# Side chains at work in a minibinder for antibiotic biosynthesis monooxygenase

Our target is an antibiotic biosynthesis monooxygenase from Pseudonocardiaceae.

Target sequence: MSVLVVQFRVDPADVAQVQAALTAMCEALAVEQPAGTRFAACKLADGVSFLNILQLDEGAPNPLPEIPAAREFQQRMIACALGDEPPTAAPVTVVGSYGLLEEVPAR

Starting minibinder, 83 residues: SKTELKIRFFKRLIKHLKEAAEKGYYSKEFAELADKDRFEPLSYPENLTKKDRAKVVKYSKEDIAFFEKALKIQEKKLKELEQ

A model of the two together, with the target as the first chain:
């Protein structure tokens, strides 16, 4: 299992377009249903920051580069994100979990 | 200003994307600028299949179209701020 996380902040004027792009990406994921893939996009309490989490089963490819709505989200994230560096997804170590970020049990 | 910084950033992105659309692979400079982990593996043309290079060309053209529009928006904003 691998987990990638990205967090970024945008100007308030850009929140709606970024949120719409994430909603469209999540809808595309629900249609595509890529194997071994779980994804969540969260808006933080400040209303302008986003936290996205991608969970991939062992050996599962990252499907996002091949999904048009995911590429469109990345374009908007790069264009809208505040800060000196573009936001990039980074691997994290899951130190513990319950009900989330767990290995998917065999059916 | 932040607008001027975005204009310079988008111009650098577009320059590198036009090169990638021509060559079929990204430069290492582009990878550092945009997303090193995603793009650096695609900056070694000796490791890319013909299909990989076709995707780099296609995606670079899509990104050029997007960032050229984003750049025009920022340039208009800068003009208005300078009034």
């Amino acid at each position: 299992m691998s987990v990638l996380v990205v967090q970024f902040r945008v100007d308030p004027a850009d929140v709606a377009q970024v949120q719409a792009a994430l909603t469209a990406m999540c809808e595309a994921l629900a249609v595509e249903q890529p194997a071994g893939t779980r994804f969540a996009a969260c808006k933080l309490a400040d209303g302008v920051s986003f936290l996205n989490i991608l969970q991939l089963d062992e050996g599962a490819p990252n499907p996002l580069p091949e999904i048009p709505a995911a590429r469109e989200f990345q374009q908007r994230m790069i264009a809208c994100a505040l800060g000196d560096e573009p936001p990039t997804a980074a691997p994290v170590t899951v130190v513990g979990s319950y009900g989330l970020l767990e290995e998917v049990p065999a059916r | 200003s932040k607008t001027e910084l975005k204009i310079r950033f988008f111009k650098r992105l577009i320059k590198h994307l036009k090169e990638a659309a021509e060559k079929g692979y990204y430069s290492k400079e582009f990878a550092e600028l945009a997303d090193k982990d995603r793009f650096e593996p695609l900056s070694y043309p000796e490791n890319l299949t013909k299909k990989d290079r076709a995707k780099v060309v296609k995606y670079s053209k899509e990104d050029i179209a997007f960032f050229e529009k984003a750049l025009k928006i920022q340039e208009k904003k800068l003009k208005e701020l300078e009034q």

Every structure and binding effect we discuss is a computed prediction, and none has been measured.

## 1. K2M

We take the starting design as the reference and change its Lys2, in helix 1, to methionine. This lysine has no lasting contact with the target.

The variant scores far below the reference, and it cannot be placed reliably on the target. The edit removes a positive charge, but the starting contacts don't explain so large a loss.

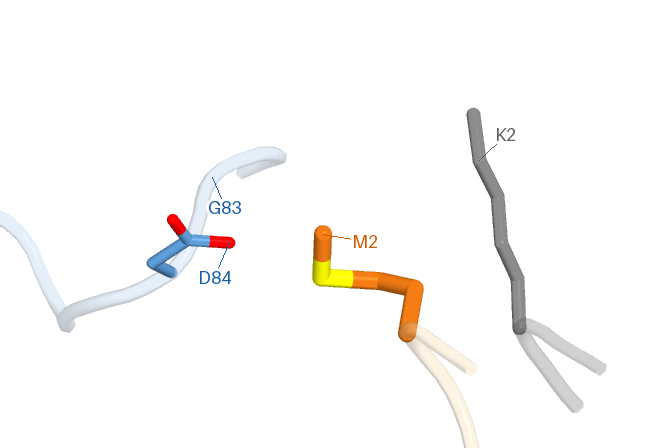
K2M near target Gly83 and Asp84, with the old side chain in gray, the new one in orange and target residues in blue. Here and below, any dashes link polar atoms that lie close in one sampled model; the description keeps to bonds found in a majority of the models.

## 2. Y59D

Over in helix 4, binder Tyr59 hydrogen-bonds to target Glu66 and rests against target Arg71. Suppose we make it aspartate.

The modelled interaction stays about the same, and we keep the tyrosine. Asp59 lies against Arg71, forming a salt bridge and a backbone hydrogen bond with it, while binder Lys55 adds contacts with target Pro65 and Glu66. These gains may roughly repay the loss of the ring.

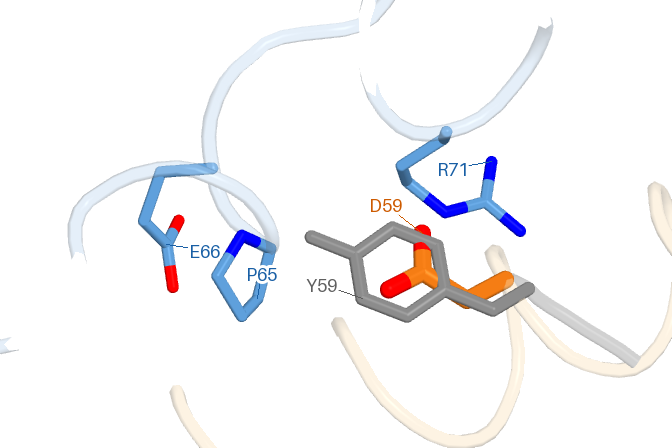
Y59D with target Pro65, Glu66 and Arg71.

## 3. L13A

Binder Leu13, in helix 1, only grazes target Ile78. Here it is trimmed to alanine.

The result scores far below the reference, with no dependable binding pose. So light a contact hardly accounts for that. Perhaps the leucine supports the binder's own helix packing, which a lone methyl group would do poorly.

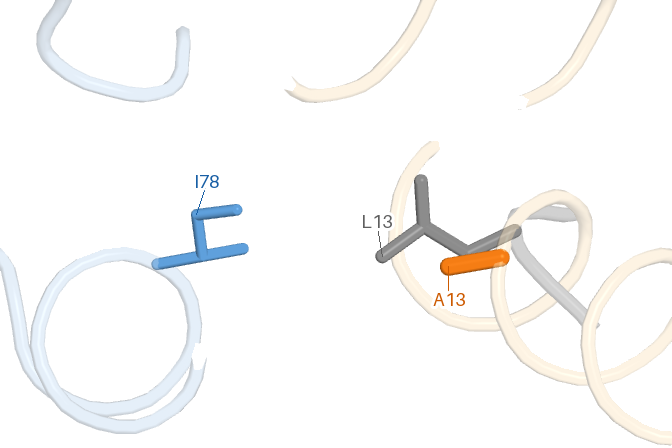
L13A beside target Ile78.

## 4. D63K

Now take Asp63 in the binder's helix 4, which hydrogen-bonds to target Gln75. Lysine reverses its charge and lengthens it.

The modelled interaction gets much weaker, and the binder's placement becomes uncertain. Aspartate can accept a hydrogen bond from a glutamine amide, whereas lysine's amino group can only donate, so both the chemistry and the reach may be mismatched.

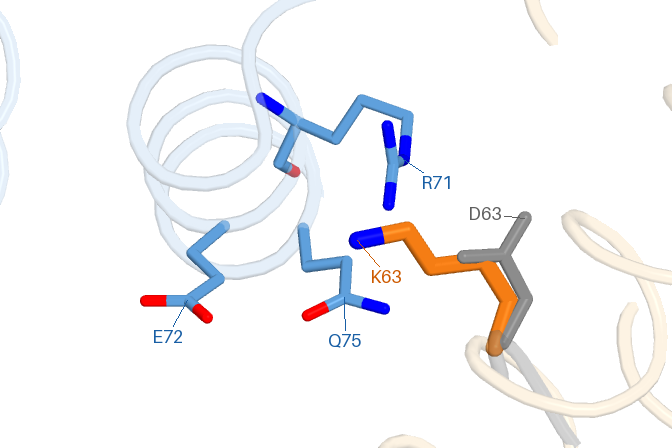
D63K laid onto the reference pose, with target Arg71, Glu72 and Gln75.

## 5. E62L

Next door, binder Glu62 brushes target Arg71 and Gln75. This edit makes it leucine.

It scores far below the reference, and no convincing pose emerges. An acid near Arg71 plausibly helps even without close contact, because charges attract at a distance, and leucine offers no such attraction.

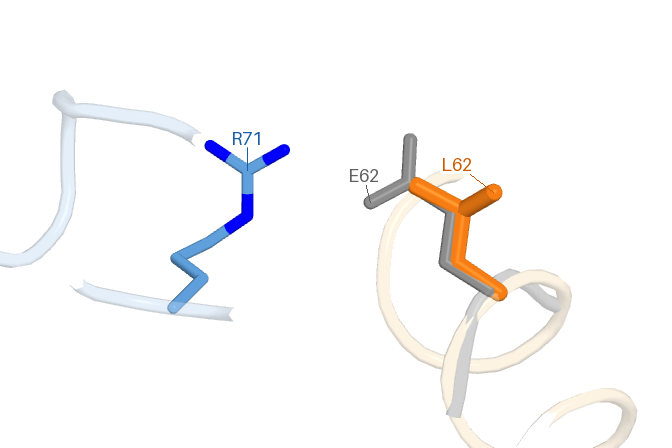
E62L overlaid on the reference pose, beside target Arg71.

## 6. Y59W

We return to binder Tyr59, with its hydrogen bond to target Glu66 and its ring against target Arg71, and substitute tryptophan.

The modelled interaction gets much stronger, and Y59W is carried into the new reference. The hydrogen bond is gone, but Trp59 lies across target Pro65, Glu66 and Arg71. Binder Arg38 also shifts its packing from target Gln74 to Arg71, despite their like charges. The broader ring probably helps by covering the proline and the carbon stems of the charged residues, where aspartate seems only to have traded one interaction for another.

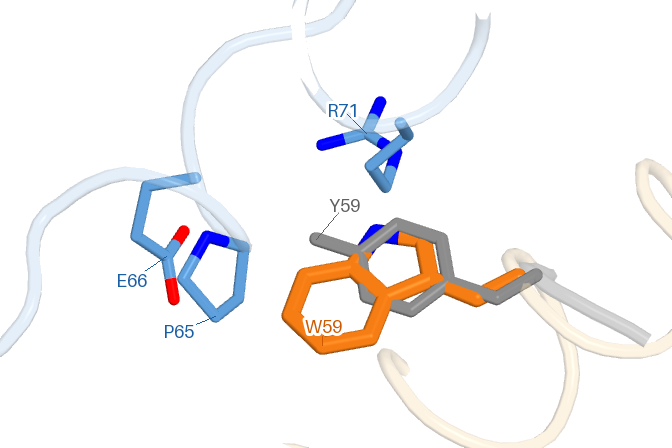
Y59W with target Pro65, Glu66 and Arg71.

## 7. F67W

Farther along helix 4, binder Phe67 sits against Gln75, Ile78 and Ala79 on a target helix. What does tryptophan do here?

This variant scores far below the reference. Trp67 touches the same residues, so its partners don't tell us why. One possibility is that the larger ring fits awkwardly in a space that phenylalanine already fills.

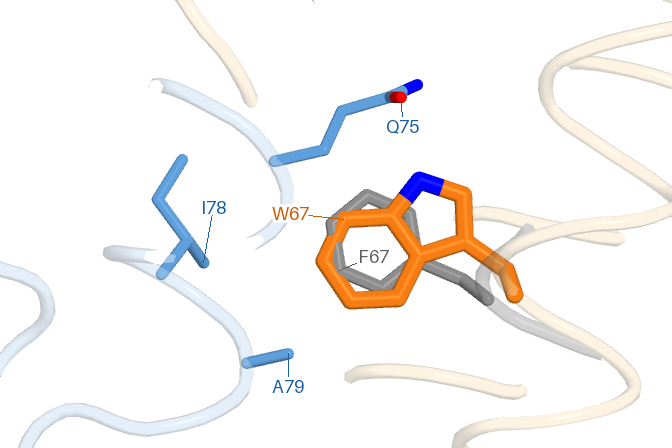
F67W with target Gln75, Ile78 and Ala79.

## 8. F67I

Stay with binder Phe67 and its patch of target Gln75, Ile78 and Ala79, and consider isoleucine, which is smaller but still hydrophobic.

The modelled interaction becomes much weaker, leaving no trustworthy pose. Taken with the tryptophan result, this suggests that the site is sensitive to size and shape as well as hydrophobicity.

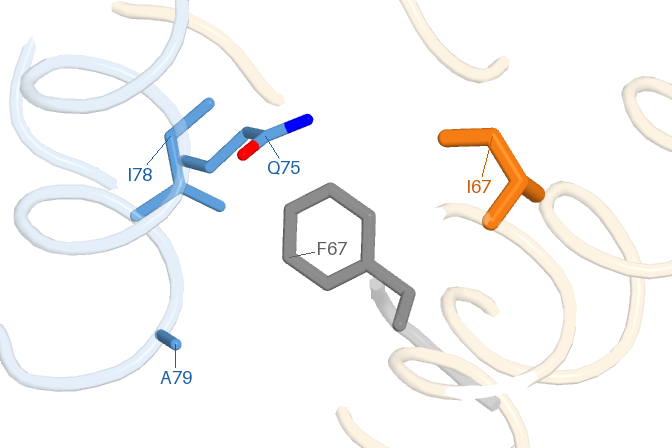
F67I laid onto the reference pose, with target Gln75, Ile78 and Ala79.

## 9. D63Q

Binder Asp63, the hydrogen-bond partner of target Gln75, now becomes glutamine, neutral and one carbon longer.

We land far below the reference. Gln63 still touches Gln75, but without the hydrogen bond, and binder Arg38 moves its packing from target Arg71 back to Gln74. As with lysine, the likely lesson is that a short carboxylate has the geometry for this bond.

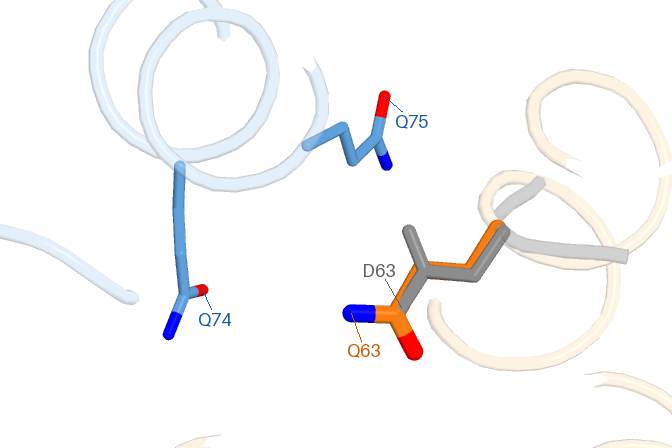
D63Q with target Gln74 and Gln75.

## 10. F66T

Binder Phe66 reaches from helix 4 over target Gln75, Arg76 and Ala79. We exchange it for threonine.

The modelled interaction weakens sharply, and the binding pose is unresolved. A small, polar side chain presumably cannot cover the stretch of target helix that the ring does.

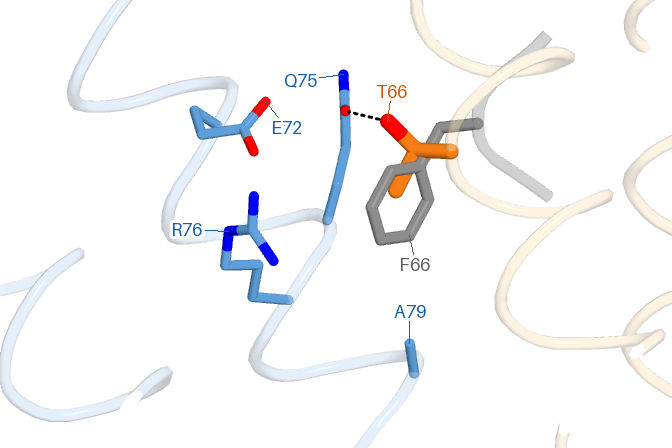
F66T with target Glu72, Gln75, Arg76 and Ala79.

## 11. K55L

Earlier in helix 4, binder Lys55 forms a salt bridge with target Glu66. This variant puts leucine there.

It scores far below the reference. Leu55 finds no consistent partner, and binder Phe67 loses touch with target Ala79, although binder Arg38 gains packing against target Gln74. The missing charge pair is the simplest explanation.

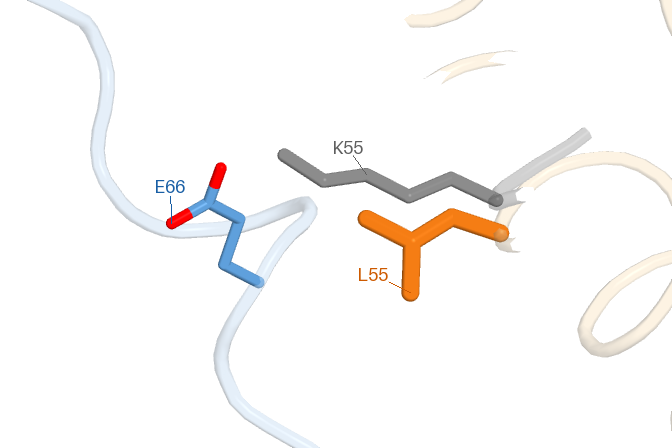
K55L beside target Glu66.

## 12. F10Y

Back in helix 1, binder Phe10 leans on target Ala79. Changing it to tyrosine adds just a hydroxyl.

The modelled interaction gets stronger, so F10Y joins Y59W in the reference. Tyr10 keeps the packing and hydrogen-bonds to the backbone of Ala79. Binder Lys6 gives up its own bond to that backbone and pairs with target Asp11. Meanwhile, binder Arg38 leaves target Arg71 and, along with binder Phe39, settles against target Gln74. The gain probably comes from one side chain supplying both packing and a polar anchor, though these rearrangements may contribute.

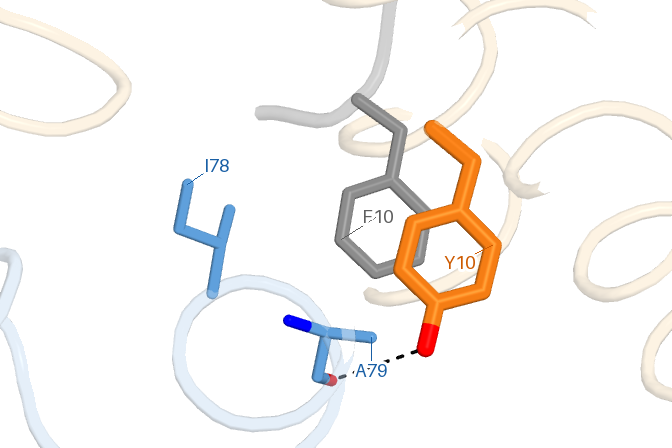
F10Y with target Ile78 and Ala79.

## 13. F9L

Its neighbor, binder Phe9, contacts target Ile78 in the current reference. We replace the ring with leucine.

This scores above the reference, and F9L is carried forward too. Leu9 meets target Pro86 instead, as does binder Leu33. Binder Asp37 now touches target Leu4 and hydrogen-bonds to target Asn62, while the recent contacts of binder Lys6 and Phe39 disappear. The smaller side chain may let the binder settle a little differently, with benefits away from the edit itself.

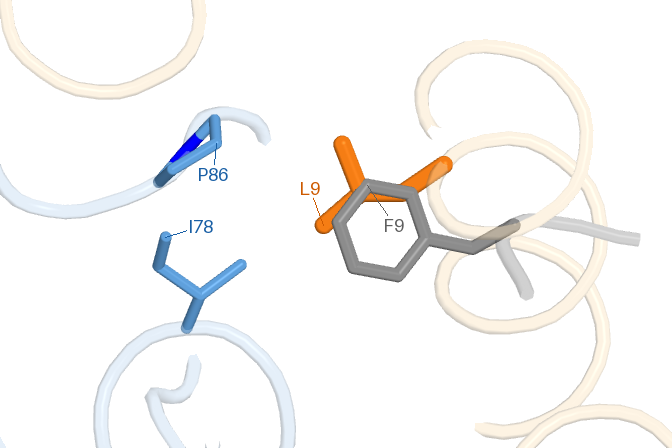
F9L with target Ile78 and Pro86.

## 14. R38Q

In helix 3, binder Arg38 now lies against target Pro65 and hydrogen-bonds to target Gln74. Let's make it glutamine.

The modelled interaction gets weaker. Gln38 preserves both contacts, but look at its neighbors: binder Asp35 loses a hydrogen bond to Gln74, and binder Asp37 lets go of target Leu4 and Asn62. Arginine's positive charge may help hold those acids in position.

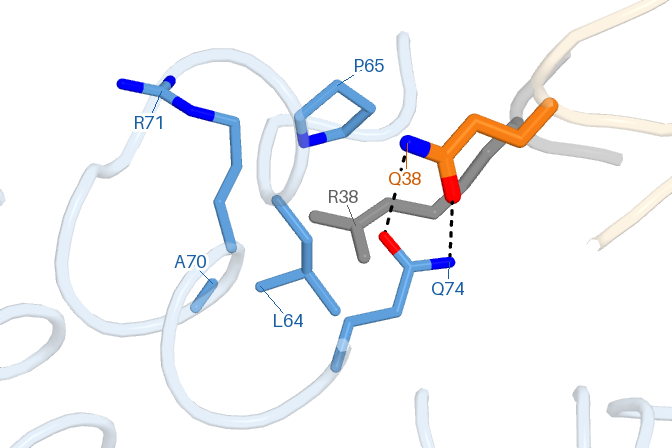
R38Q with target Leu64, Pro65, Ala70, Arg71 and Gln74.

## 15. F66I

We revisit binder Phe66, still resting on target Gln75, Arg76 and Ala79, this time with isoleucine.

The variant scores far below the reference and has no reliable placement. Isoleucine and threonine both lack the flat ring, and both branch close to the backbone, which helices tend to disfavor. Either feature could contribute.

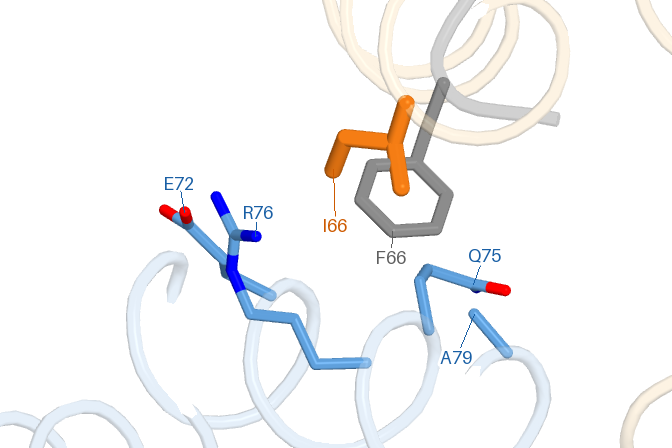
F66I with target Glu72, Gln75, Arg76 and Ala79.

## 16. R38E

Binder Arg38, against target Pro65 and bonded to target Gln74, now takes the opposite charge as glutamate.

Here the modelled interaction gets much weaker. Glu38 keeps both contacts, yet binder Asp37 again loses target Leu4 and Asn62, and binder Phe67 loses target Ala79. The order of positive, then neutral, then negative fits the idea that charge matters beside the binder's Asp35 and Asp37.

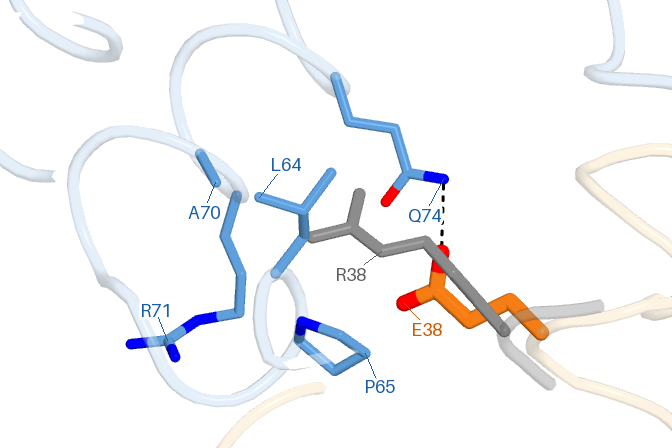
R38E with target Leu64, Pro65, Ala70, Arg71 and Gln74.

## 17. F67D

Binder Phe67 currently presses against target Ile78 and Ala79. This edit turns it into aspartate.

The variant scores far below the reference, without a credible pose. A short, charged group probably leaves that nonpolar patch poorly covered and is costly to pull out of water.

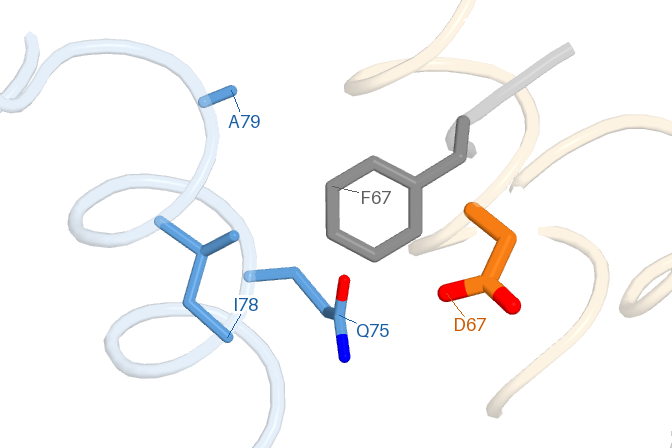
F67D with target Gln75, Ile78 and Ala79.

## What this target wants from a binder

The best design overall carries Y59W, F10Y and F9L. It scores far above the start, and its interface is predicted with confidence.

Final sequence: SKTELKIRLYKRLIKHLKEAAEKGYYSKEFAELADKDRFEPLSYPENLTKKDRAKVVKWSKEDIAFFEKALKIQEKKLKELEQ

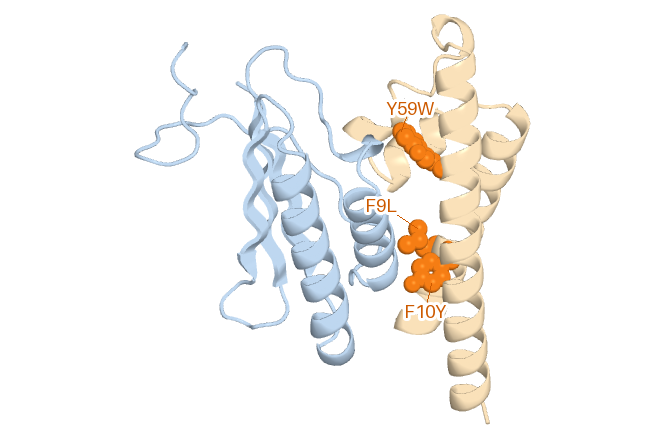
The final complex, with the target in pale blue, the binder in pale orange and the side chains changed by F9L, F10Y and Y59W as orange spheres.

So what do the predictions favor? First, they favor aromatic rings on the binder's helix 4: tryptophan at 59 over target Pro65, Glu66 and Arg71, and phenylalanines at 66 and 67 against the target helix from Gln75 to Ala79. On helix 1, they prefer tyrosine at 10, reaching the backbone of target Ala79, and leucine at 9, beside target Pro86.

Around that packing, they favor matched polar partners: binder Lys55 with target Glu66, binder Glu62 with target Arg71, and binder Asp63 with target Gln75. Binder position 38 does best as arginine, by target Pro65 and Gln74. Binder Lys2 is also worth keeping, and in the final model it forms a salt bridge with target Asp11.

The predictions argue against swapping these charged residues for hydrophobic ones, neutralizing or reversing the charge at binder position 38 or 63, trimming binder Leu13, or replacing either phenylalanine at 66 and 67. Side-chain size has to be judged site by site, since the tryptophan favored at 59 is strongly disfavored at 67.